# Reshaping a minibinder for RNA polymerase subunit sigma-24

The target, bacterial RNA polymerase subunit sigma-24: MTDAHQFEAFVRRYQDMVFATAVRLLGNPTEAEDVAQTVFLRAFQRFDAIGSSPTAAGWLKTVTRNACLNHLSRYRSRWRFFSELARADASTAESPGSPGNNEEMALLSDRSPAVELEEADRREHLERALRRLPDHQRVPLVLFHFEEASYQEIAETLGVSVGKVKTDIHRGREALRTLLPDYAPR

The starting minibinder, 68 residues long: DDDDDDDDDEEYVKEKVSRLIRQRFHYKGDGSVFHFDDDDDDDDESKEIIKWYFRKLDDFFDVLFNQR

Modelled complex:
Amino acid sequence: MTDAHQFEAFVRRYQDMVFATAVRLLGNPTEAEDVAQTVFLRAFQRFDAIGSSPTAAGWLKTVTRNACLNHLSRYRSRWRFFSELARADASTAESPGSPGNNEEMALLSDRSPAVELEEADRREHLERALRRLPDHQRVPLVLFHFEEASYQEIAETLGVSVGKVKTDIHRGREALRTLLPDYAPR
Amino acid sequence: DDDDDDDDDEEYVKEKVSRLIRQRFHYKGDGSVFHFDDDDDDDDESKEIIKWYFRKLDDFFDVLFNQR
Repeated sequence: MTDAHQFEAFVRRYQDMVFATAVRLLGNPTEAEDVAQTVFLRAFQRFDAIGSSPTAAGWLKTVTRNACLNHLSRYRSRWRFFSELARADASTAESPGSPGNNEEMALLSDRSPAVELEEADRREHLERALRRLPDHQRVPLVLFHFEEASYQEIAETLGVSVGKVKTDIHRGREALRTLLPDYAPR
Repeated sequence: DDDDDDDDDEEYVKEKVSRLIRQRFHYKGDGSVFHFDDDDDDDDESKEIIKWYFRKLDDFFDVLFNQR
């Protein structure tokens, strides 16, 4: 059986990477905790191969990403609905100045009111803003900018066109600029 | 003699992982911030992983606000 002390050290070493990746993709820490349990259970089951492997980090990133995407597919029907809806409304769905979609930006009411500490505040504000994006923008944006996937890989993974991926990433970046006005030029 | 919960490895692993994550991160309530608050006991490898993730955030911030 796997040595419990060795396994706990493994979890402590990688928990930050696994959990942070999952929170960014899922936008919800409680769901990210469930994914982390699944990821480390898989590592436990293969611990003789992974526990001291120099490739453990890469393997964990891949398993974490796939577990998150499976979770979204199984438990967030909005994910599939928004992808299909956005494809159907190519020129009007983005609501360039119309609406409503920016109302998920309610986190603006929860912003830190003071603009003082730079780097720690910026990181915290950015993480919160990422969690407030709708799934169809956050997921491709995280895959591209944080997980270094190509547009083509993201399109294949998500089952959408490359054009849709580029549009959603662009819109995600625009939304983040709106959510982070303290850092934009006035 | 705490002998034999090995039959429930899945449950043991899930409970251990949840406990470690909750001790490491503060995430409860509305928009609570979780940071990798450094405890003195983080080893060097954990610190390098944290630096890498912060660098990714800083790089992405530059993309948003054109610090190229």

The site spanned several target helices. The binder's first helix lay along target residues F7, V11, F40, L41 and F44, and the loop that followed crossed the target near D16 and F19. The second helix ran from the target's R13 and M17 to a hydrophobic patch around its L126, F146, L176 and Y183, bordered by arginines.

All structures and binding changes here were computed, not measured. Each design was made from, and compared with, the best one so far, called the baseline.

## 1. R24F, Y27L, H35N and L64Y

Under R24F, Y27L, H35N and L64Y, predicted affinity fell sharply. In the baseline, binder R24 formed a salt bridge with target D16, binder Y27 hydrogen-bonded to target E33, and binder L64 sat against target R173, L176 and R177. The variant could not be placed reliably, so the responsible mutation remained unclear.

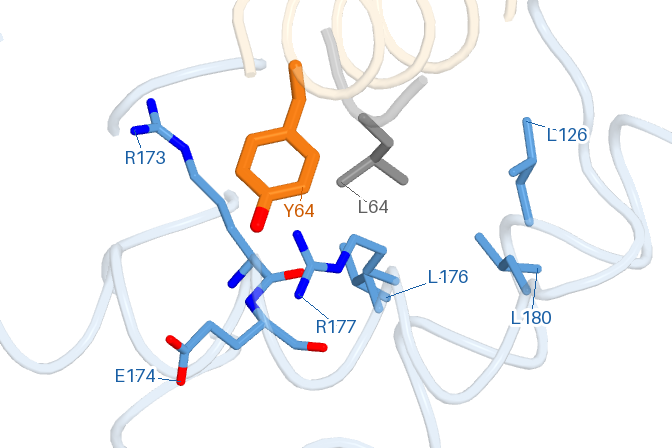
L64Y among target L126, R173, E174, L176, R177 and L180, with the old side chain gray, the new one orange and target residues blue. Here and below, any dashes link polar atoms that lie close in one sampled model; a bond that most other predictions lack is treated as absent in the text.

## 2. F34N, F36Q, E45Q and F65E

For the F34N, F36Q, E45Q and F65E variant, the interface was predicted to bind worse. None of the polar replacements for phenylalanine held a lasting contact. Binder F34 had covered target V23 and R131, and binder F65 had covered target R177, L180, Y183 and A184, so lost hydrophobic packing was a likely cost.

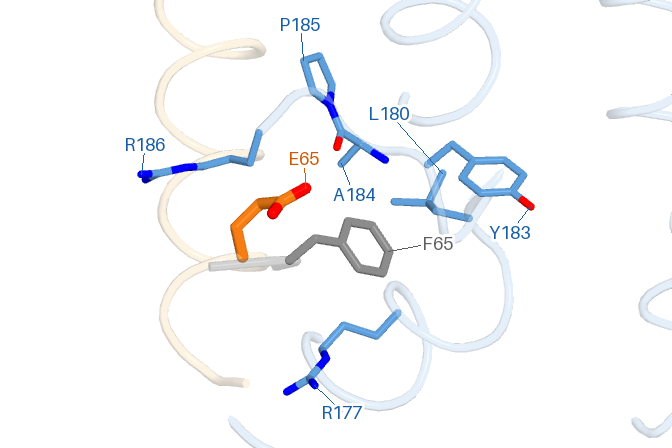
F65E beside target R177, L180, Y183, A184, P185 and R186.

## 3. Q23E and F60Q

The Q23E and F60Q form was predicted to grip the target far less tightly. Binder Q23 had only grazed target R12, whereas binder F60 had nestled among target L126, L141, H145, F146, R173 and L176. A polar amide probably suited that greasy pocket poorly, although no dependable structure emerged to confirm it.

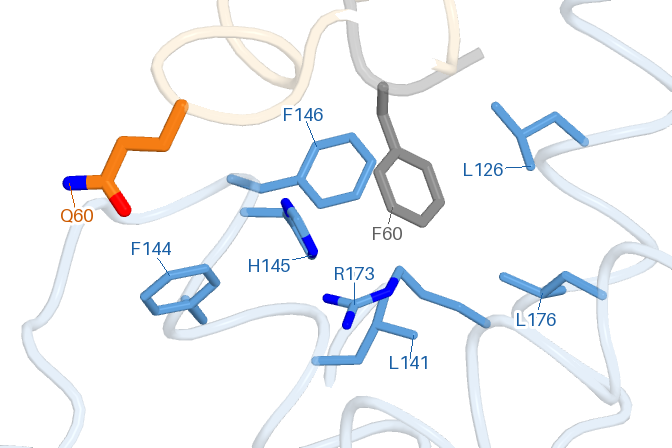
F60Q, overlaid on the baseline pose, among target residues including L126, L141, F146 and L176.

## 4. E45L and F54M

Under E45L and F54M, computed affinity hardly moved, and the baseline stayed. Binder L45 gave up a salt bridge to target R13 but lay against both R13 and neighboring Y14. Binder M54 met target R123, as the phenylalanine had. The salt bridge therefore looked replaceable by nonpolar contact.

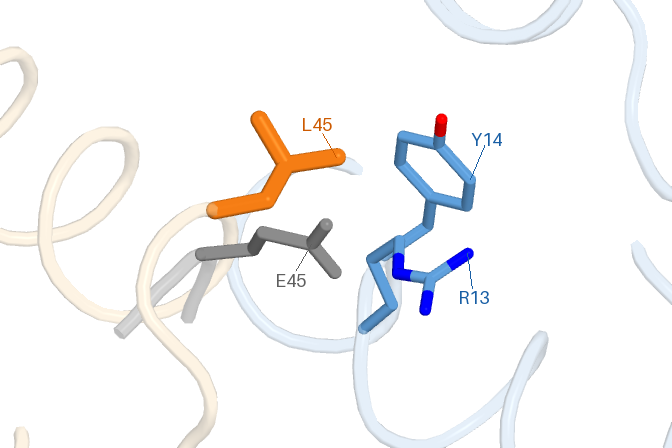
E45L next to target R13 and Y14.

## 5. F25M and L57P

With F25M and L57P, the modelled interface bound far worse. Binder F25 had rested on target D16 and F19, and binder L57 on a cluster including target L126 and F146. Proline lacks the backbone amide hydrogen that a helix relies on, so it may have distorted the second helix. The variant's placement was too uncertain to tell.

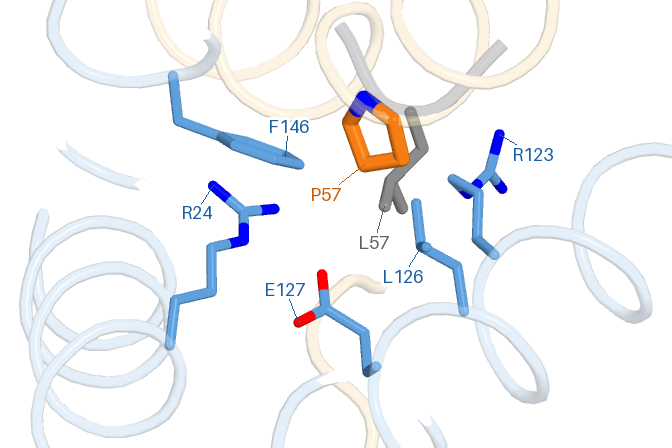
L57P with target R24, R123, L126, E127 and F146.

## 6. Y53F, F54Y, L57Y and F65W

The form carrying Y53F, F54Y, L57Y and F65W was expected to grip about as tightly as the baseline, and was not kept. Binder F53 added contacts with target D16, M17 and A20, while binder Y57 retained target R123 and L126 but lost R24, E127 and F146. Binder W65 stayed on the target's Y183 patch. Gains and losses may have cancelled.

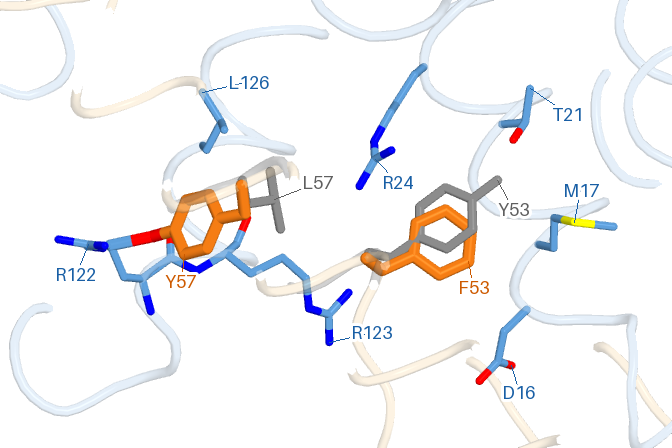
L57Y and Y53F with target D16, M17, T21, R24, R122, R123 and L126.

## 7. R24S and L64P

Under R24S and L64P, predicted affinity dropped steeply, and no trustworthy bound arrangement emerged. Serine could not reproduce the salt bridge from binder R24 to target D16. Proline may also have disturbed the helix where the backbone of binder L64 had hydrogen-bonded to target R177.

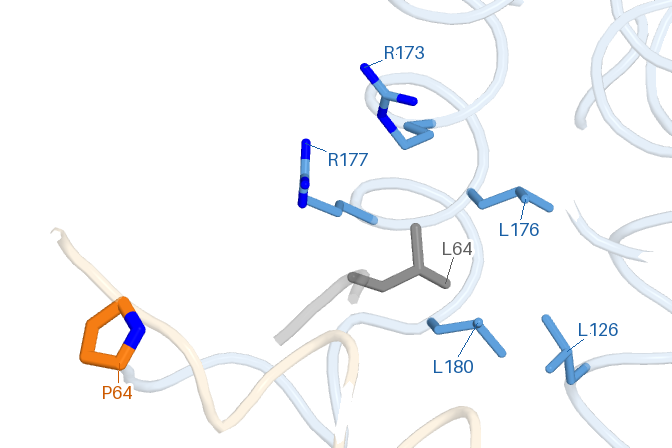
L64P, superposed on the baseline pose, near target L126, R173, L176, R177 and L180.

## 8. R24E and V33I

For the R24E and V33I variant, computed binding was worse. Binder E24 still touched target Q15, but the salt bridge to target D16 was gone, as was the one between binder K16 and target E8. Binder I33 only brushed target E124. Reversing the charge beside an aspartate seemed the likelier cause.

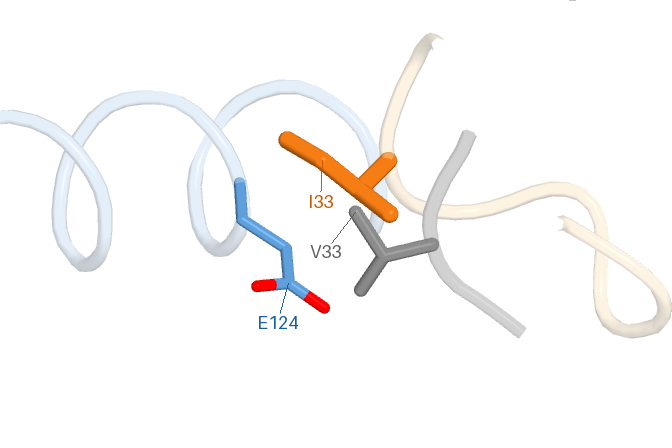
V33I near target E124, with the old binder overlaid on the new pose.

## 9. K16L and I49F

The K16L and I49F form was predicted to grip the target more tightly and became the baseline, carrying both mutations forward. Binder L16 traded a salt bridge with target E8 for packing against target F7 and E8. Binder I49 had touched target Y14 and M17, whereas the new ring spread across target D16, M17 and A20. Better nonpolar coverage plausibly helped, though neither mutation was tested alone.

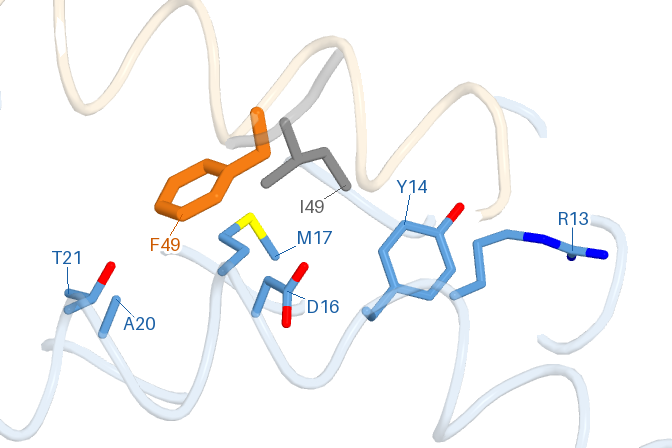
I49F with target R13, Y14, D16, M17, A20 and T21.

## 10. F34L, F49L, W52K and F61Y

Under F34L, F49L, W52K and F61Y, modelled affinity moved downward. Binder L34 and K52 held no stable contacts, and binder L49 only skimmed target R13 and D16. Binder Y61 kept target R122 and L126 but lost Y183. Leucine appeared unable to cover the surface that the rings at binder positions 34 and 49 had reached.

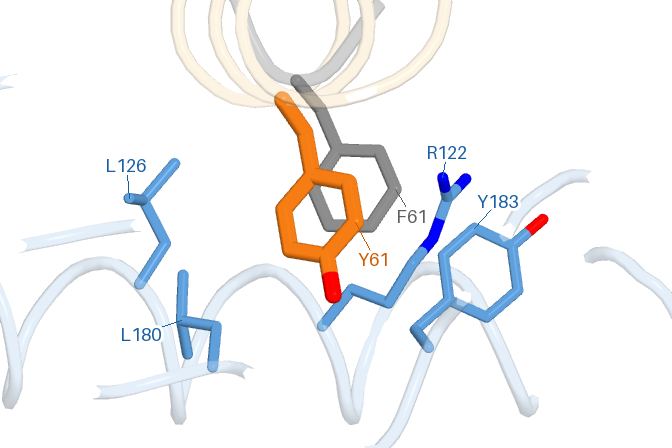
F61Y beside target R122, L126, L180 and Y183.

## 11. K14R and I50L

With K14R and I50L, the interface was predicted to bind much as before, and neither mutation was kept. Binder R14 added a hydrogen bond to target Q37, and binder L50 settled against target D16, while binder F34 lost target A20. These conservative swaps preserved charge and hydrophobicity, which may explain the unchanged outcome.

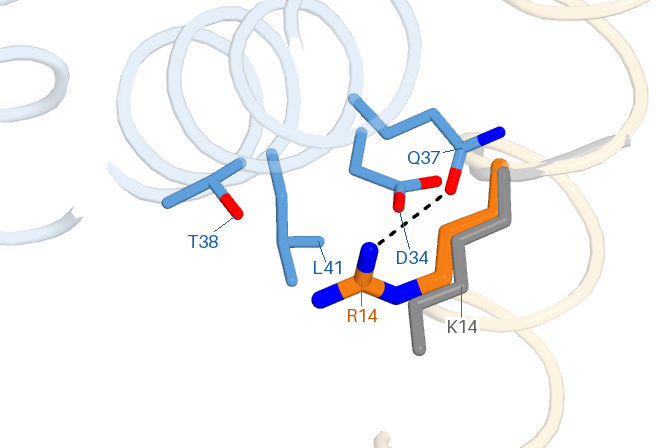
K14R with target D34, Q37, T38 and L41.

## 12. Y12M, R22M, F34M and F61G

The Y12M, R22M, F34M and F61G form had a far weaker predicted grip. The binder adopted a different pose, with all the mutated residues disengaged. Losses included the salt bridge from binder R22 to target E33 and the packing of binder F61 against target R122, L126 and Y183. Glycine may also have loosened the second helix.

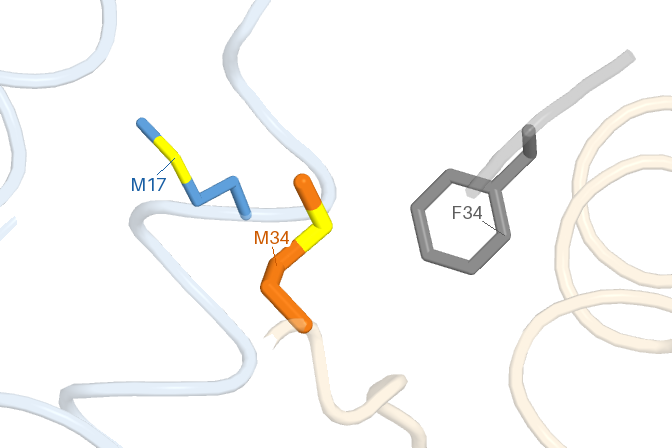
F34M and target M17, with the old binder superposed on the new pose.

## 13. Y12F, Q23L, F60W and F65L

Under Y12F, Q23L, F60W and F65L, computed affinity declined. Binder W60 still occupied its pocket, reaching target L130 but losing R173. Binder L65 made only glancing contact with target Y183 and A184, and binder F12 lacked the tyrosine's hydrogen bond to the backbone of target A4. Those losses could account for the decline, leaving the effect of tryptophan unresolved.

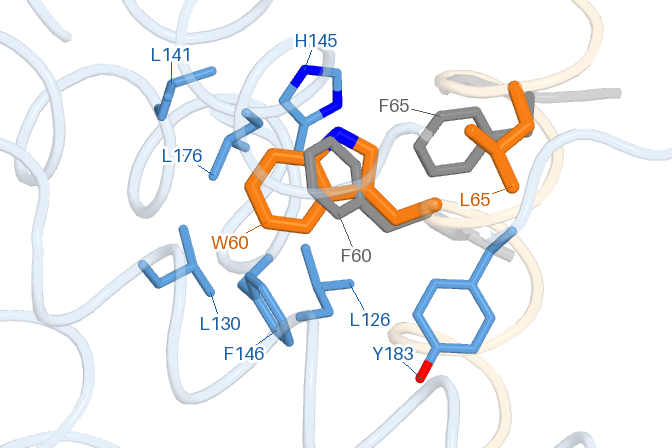
F60W and F65L among target L126, L130, L141, H145, F146, L176 and Y183.

## 14. R24Q and F61D

For the R24Q and F61D variant, the modelled interface bound far worse. The pose shifted, and neutral Q24 on the binder lost the salt bridge to target D16. Binder D61 paired with target R177 instead of covering target R122, L126 and Y183. The new charge pair apparently could not make up for what was lost.

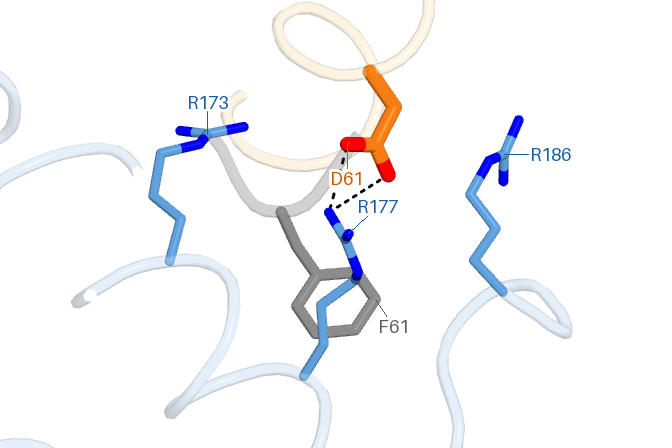
F61D with target R173, R177 and R186, the old binder overlaid on the new pose.

## 15. V17A, Y53R, L57F and L64W

The V17A, Y53R, L57F and L64W form was expected to hold the target much less tightly. The smaller binder A17 lost target V11, A36 and F40. Binder Y53 had hydrogen-bonded to target R24 and E127, and its replacement put a positive charge near that target arginine. Binder F57 and W64 retained most of the earlier contacts, making the other two mutations the stronger suspects.

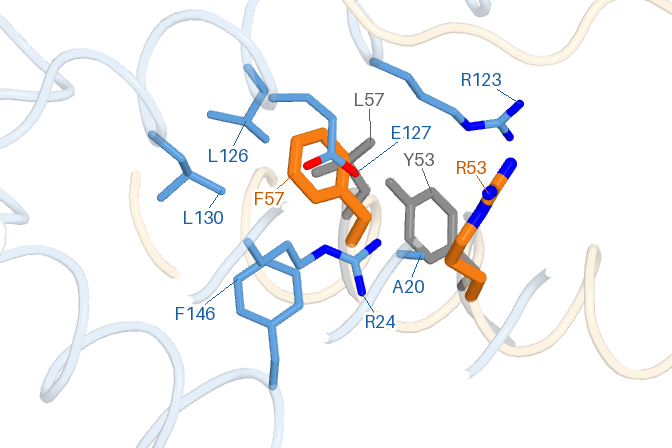
L57F and Y53R with target A20, R24, R123, L126, E127, L130 and F146.

## 16. R24Y and F36H

Under R24Y and F36H, predicted affinity plunged. Binder Y24 lay against target Q15, D16 and F19, but offered D16 a hydrogen bond in place of a salt bridge. Binder H36 disengaged, and the first helix shed contacts with target Q37, F40 and L41. Extra packing seemed a poor substitute for the arginine's charge.

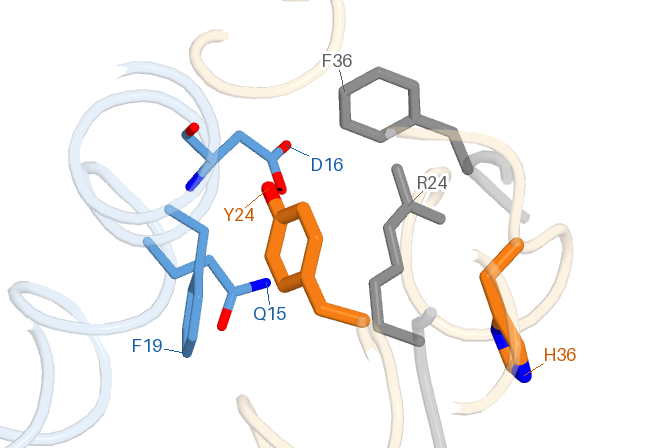
R24Y and F36H near target Q15, D16 and F19, with the old binder placed on the new pose.

## 17. R24E, F34M, Y53A and F65W

With R24E, F34M, Y53A and F65W, computed binding was far worse. Binder E24 again lost the pairing with target D16, while binder M34 and A53 no longer held the surface around target A20. Binder W65 kept its patch and added target P181, so the damage probably came from the other mutations.

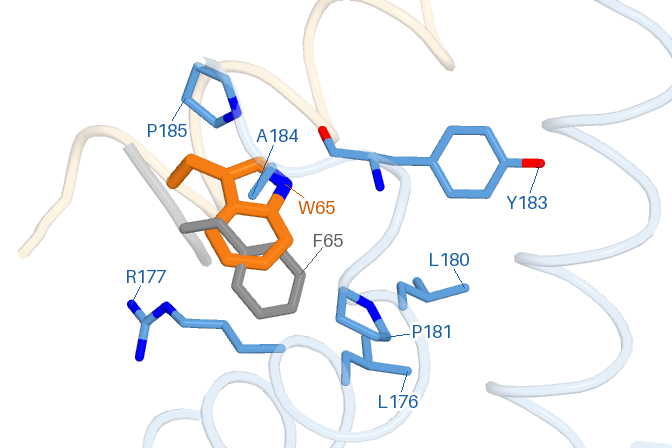
F65W among target L176, R177, L180, P181, Y183, A184 and P185.

## 18. V33I, F36R, D44E and E45V

The V33I, F36R, D44E and E45V form was predicted to grip more tightly and became the baseline. Binder residue 33 moved from target E124 onto target F19, A20 and V23, a natural setting for isoleucine. Binder V45 kept target R13 and Y14, while binder R36 and E44 made no lasting contact. V33I had not reached this patch in design 8, so the gain may have depended on a loop rearrangement involving the other mutations.

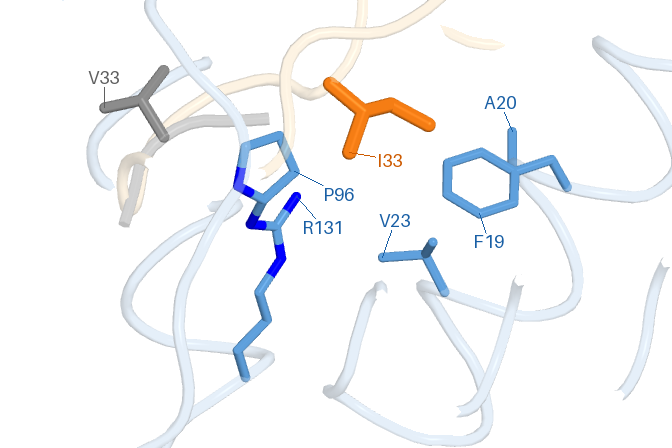
V33I with target F19, A20, V23, P96 and R131, the old binder overlaid on the new pose.

## The resulting binder

Design 18 was the best overall, with far better predicted binding than the start and a confidently modelled interface. It carried K16L, V33I, F36R, D44E, E45V and I49F.

Its sequence: DDDDDDDDDEEYVKELVSRLIRQRFHYKGDGSIFHRDDDDDDDEVSKEFIKWYFRKLDDFFDVLFNQR

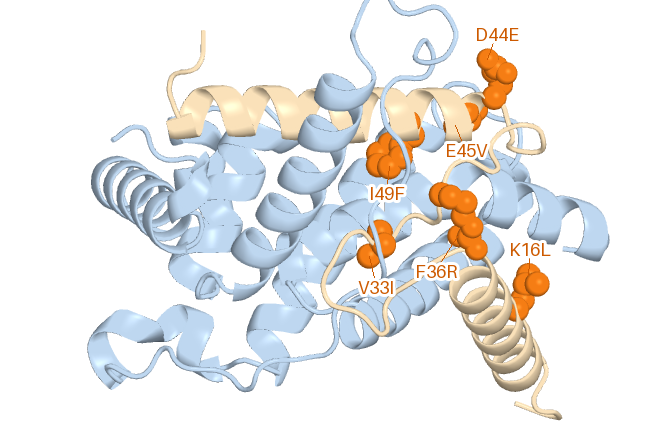
The whole final complex, with the target pale blue, the binder pale orange and side chains that differ from the start as orange spheres.

## What this target wants

Because mutations always came in groups, these preferences are inferences. On the binder's second helix, the predictions favored large hydrophobic residues at L57, F60, F61, L64 and F65, covering the target's L126, F146, L176 and Y183 patch. They also favored rings at binder positions 49 and 53, near target A20.

On the first helix, they favored binder R24 opposite target D16, since every design replacing it fared worse, along with nonpolar binder L16 and V17 near target F7 and V11. In the loop, they favored binder I33 and F34 over the surface around target A20. Binder positions 14, 45, 50 and 54 tolerated the swaps in designs 4 and 11, and binder F36 could be given up.

The predictions argued against designs that put proline or glycine in the second helix, introduced polar residues at binder positions 60, 61 or 65, shrank well-packed side chains, or brought a positive charge close to target R24.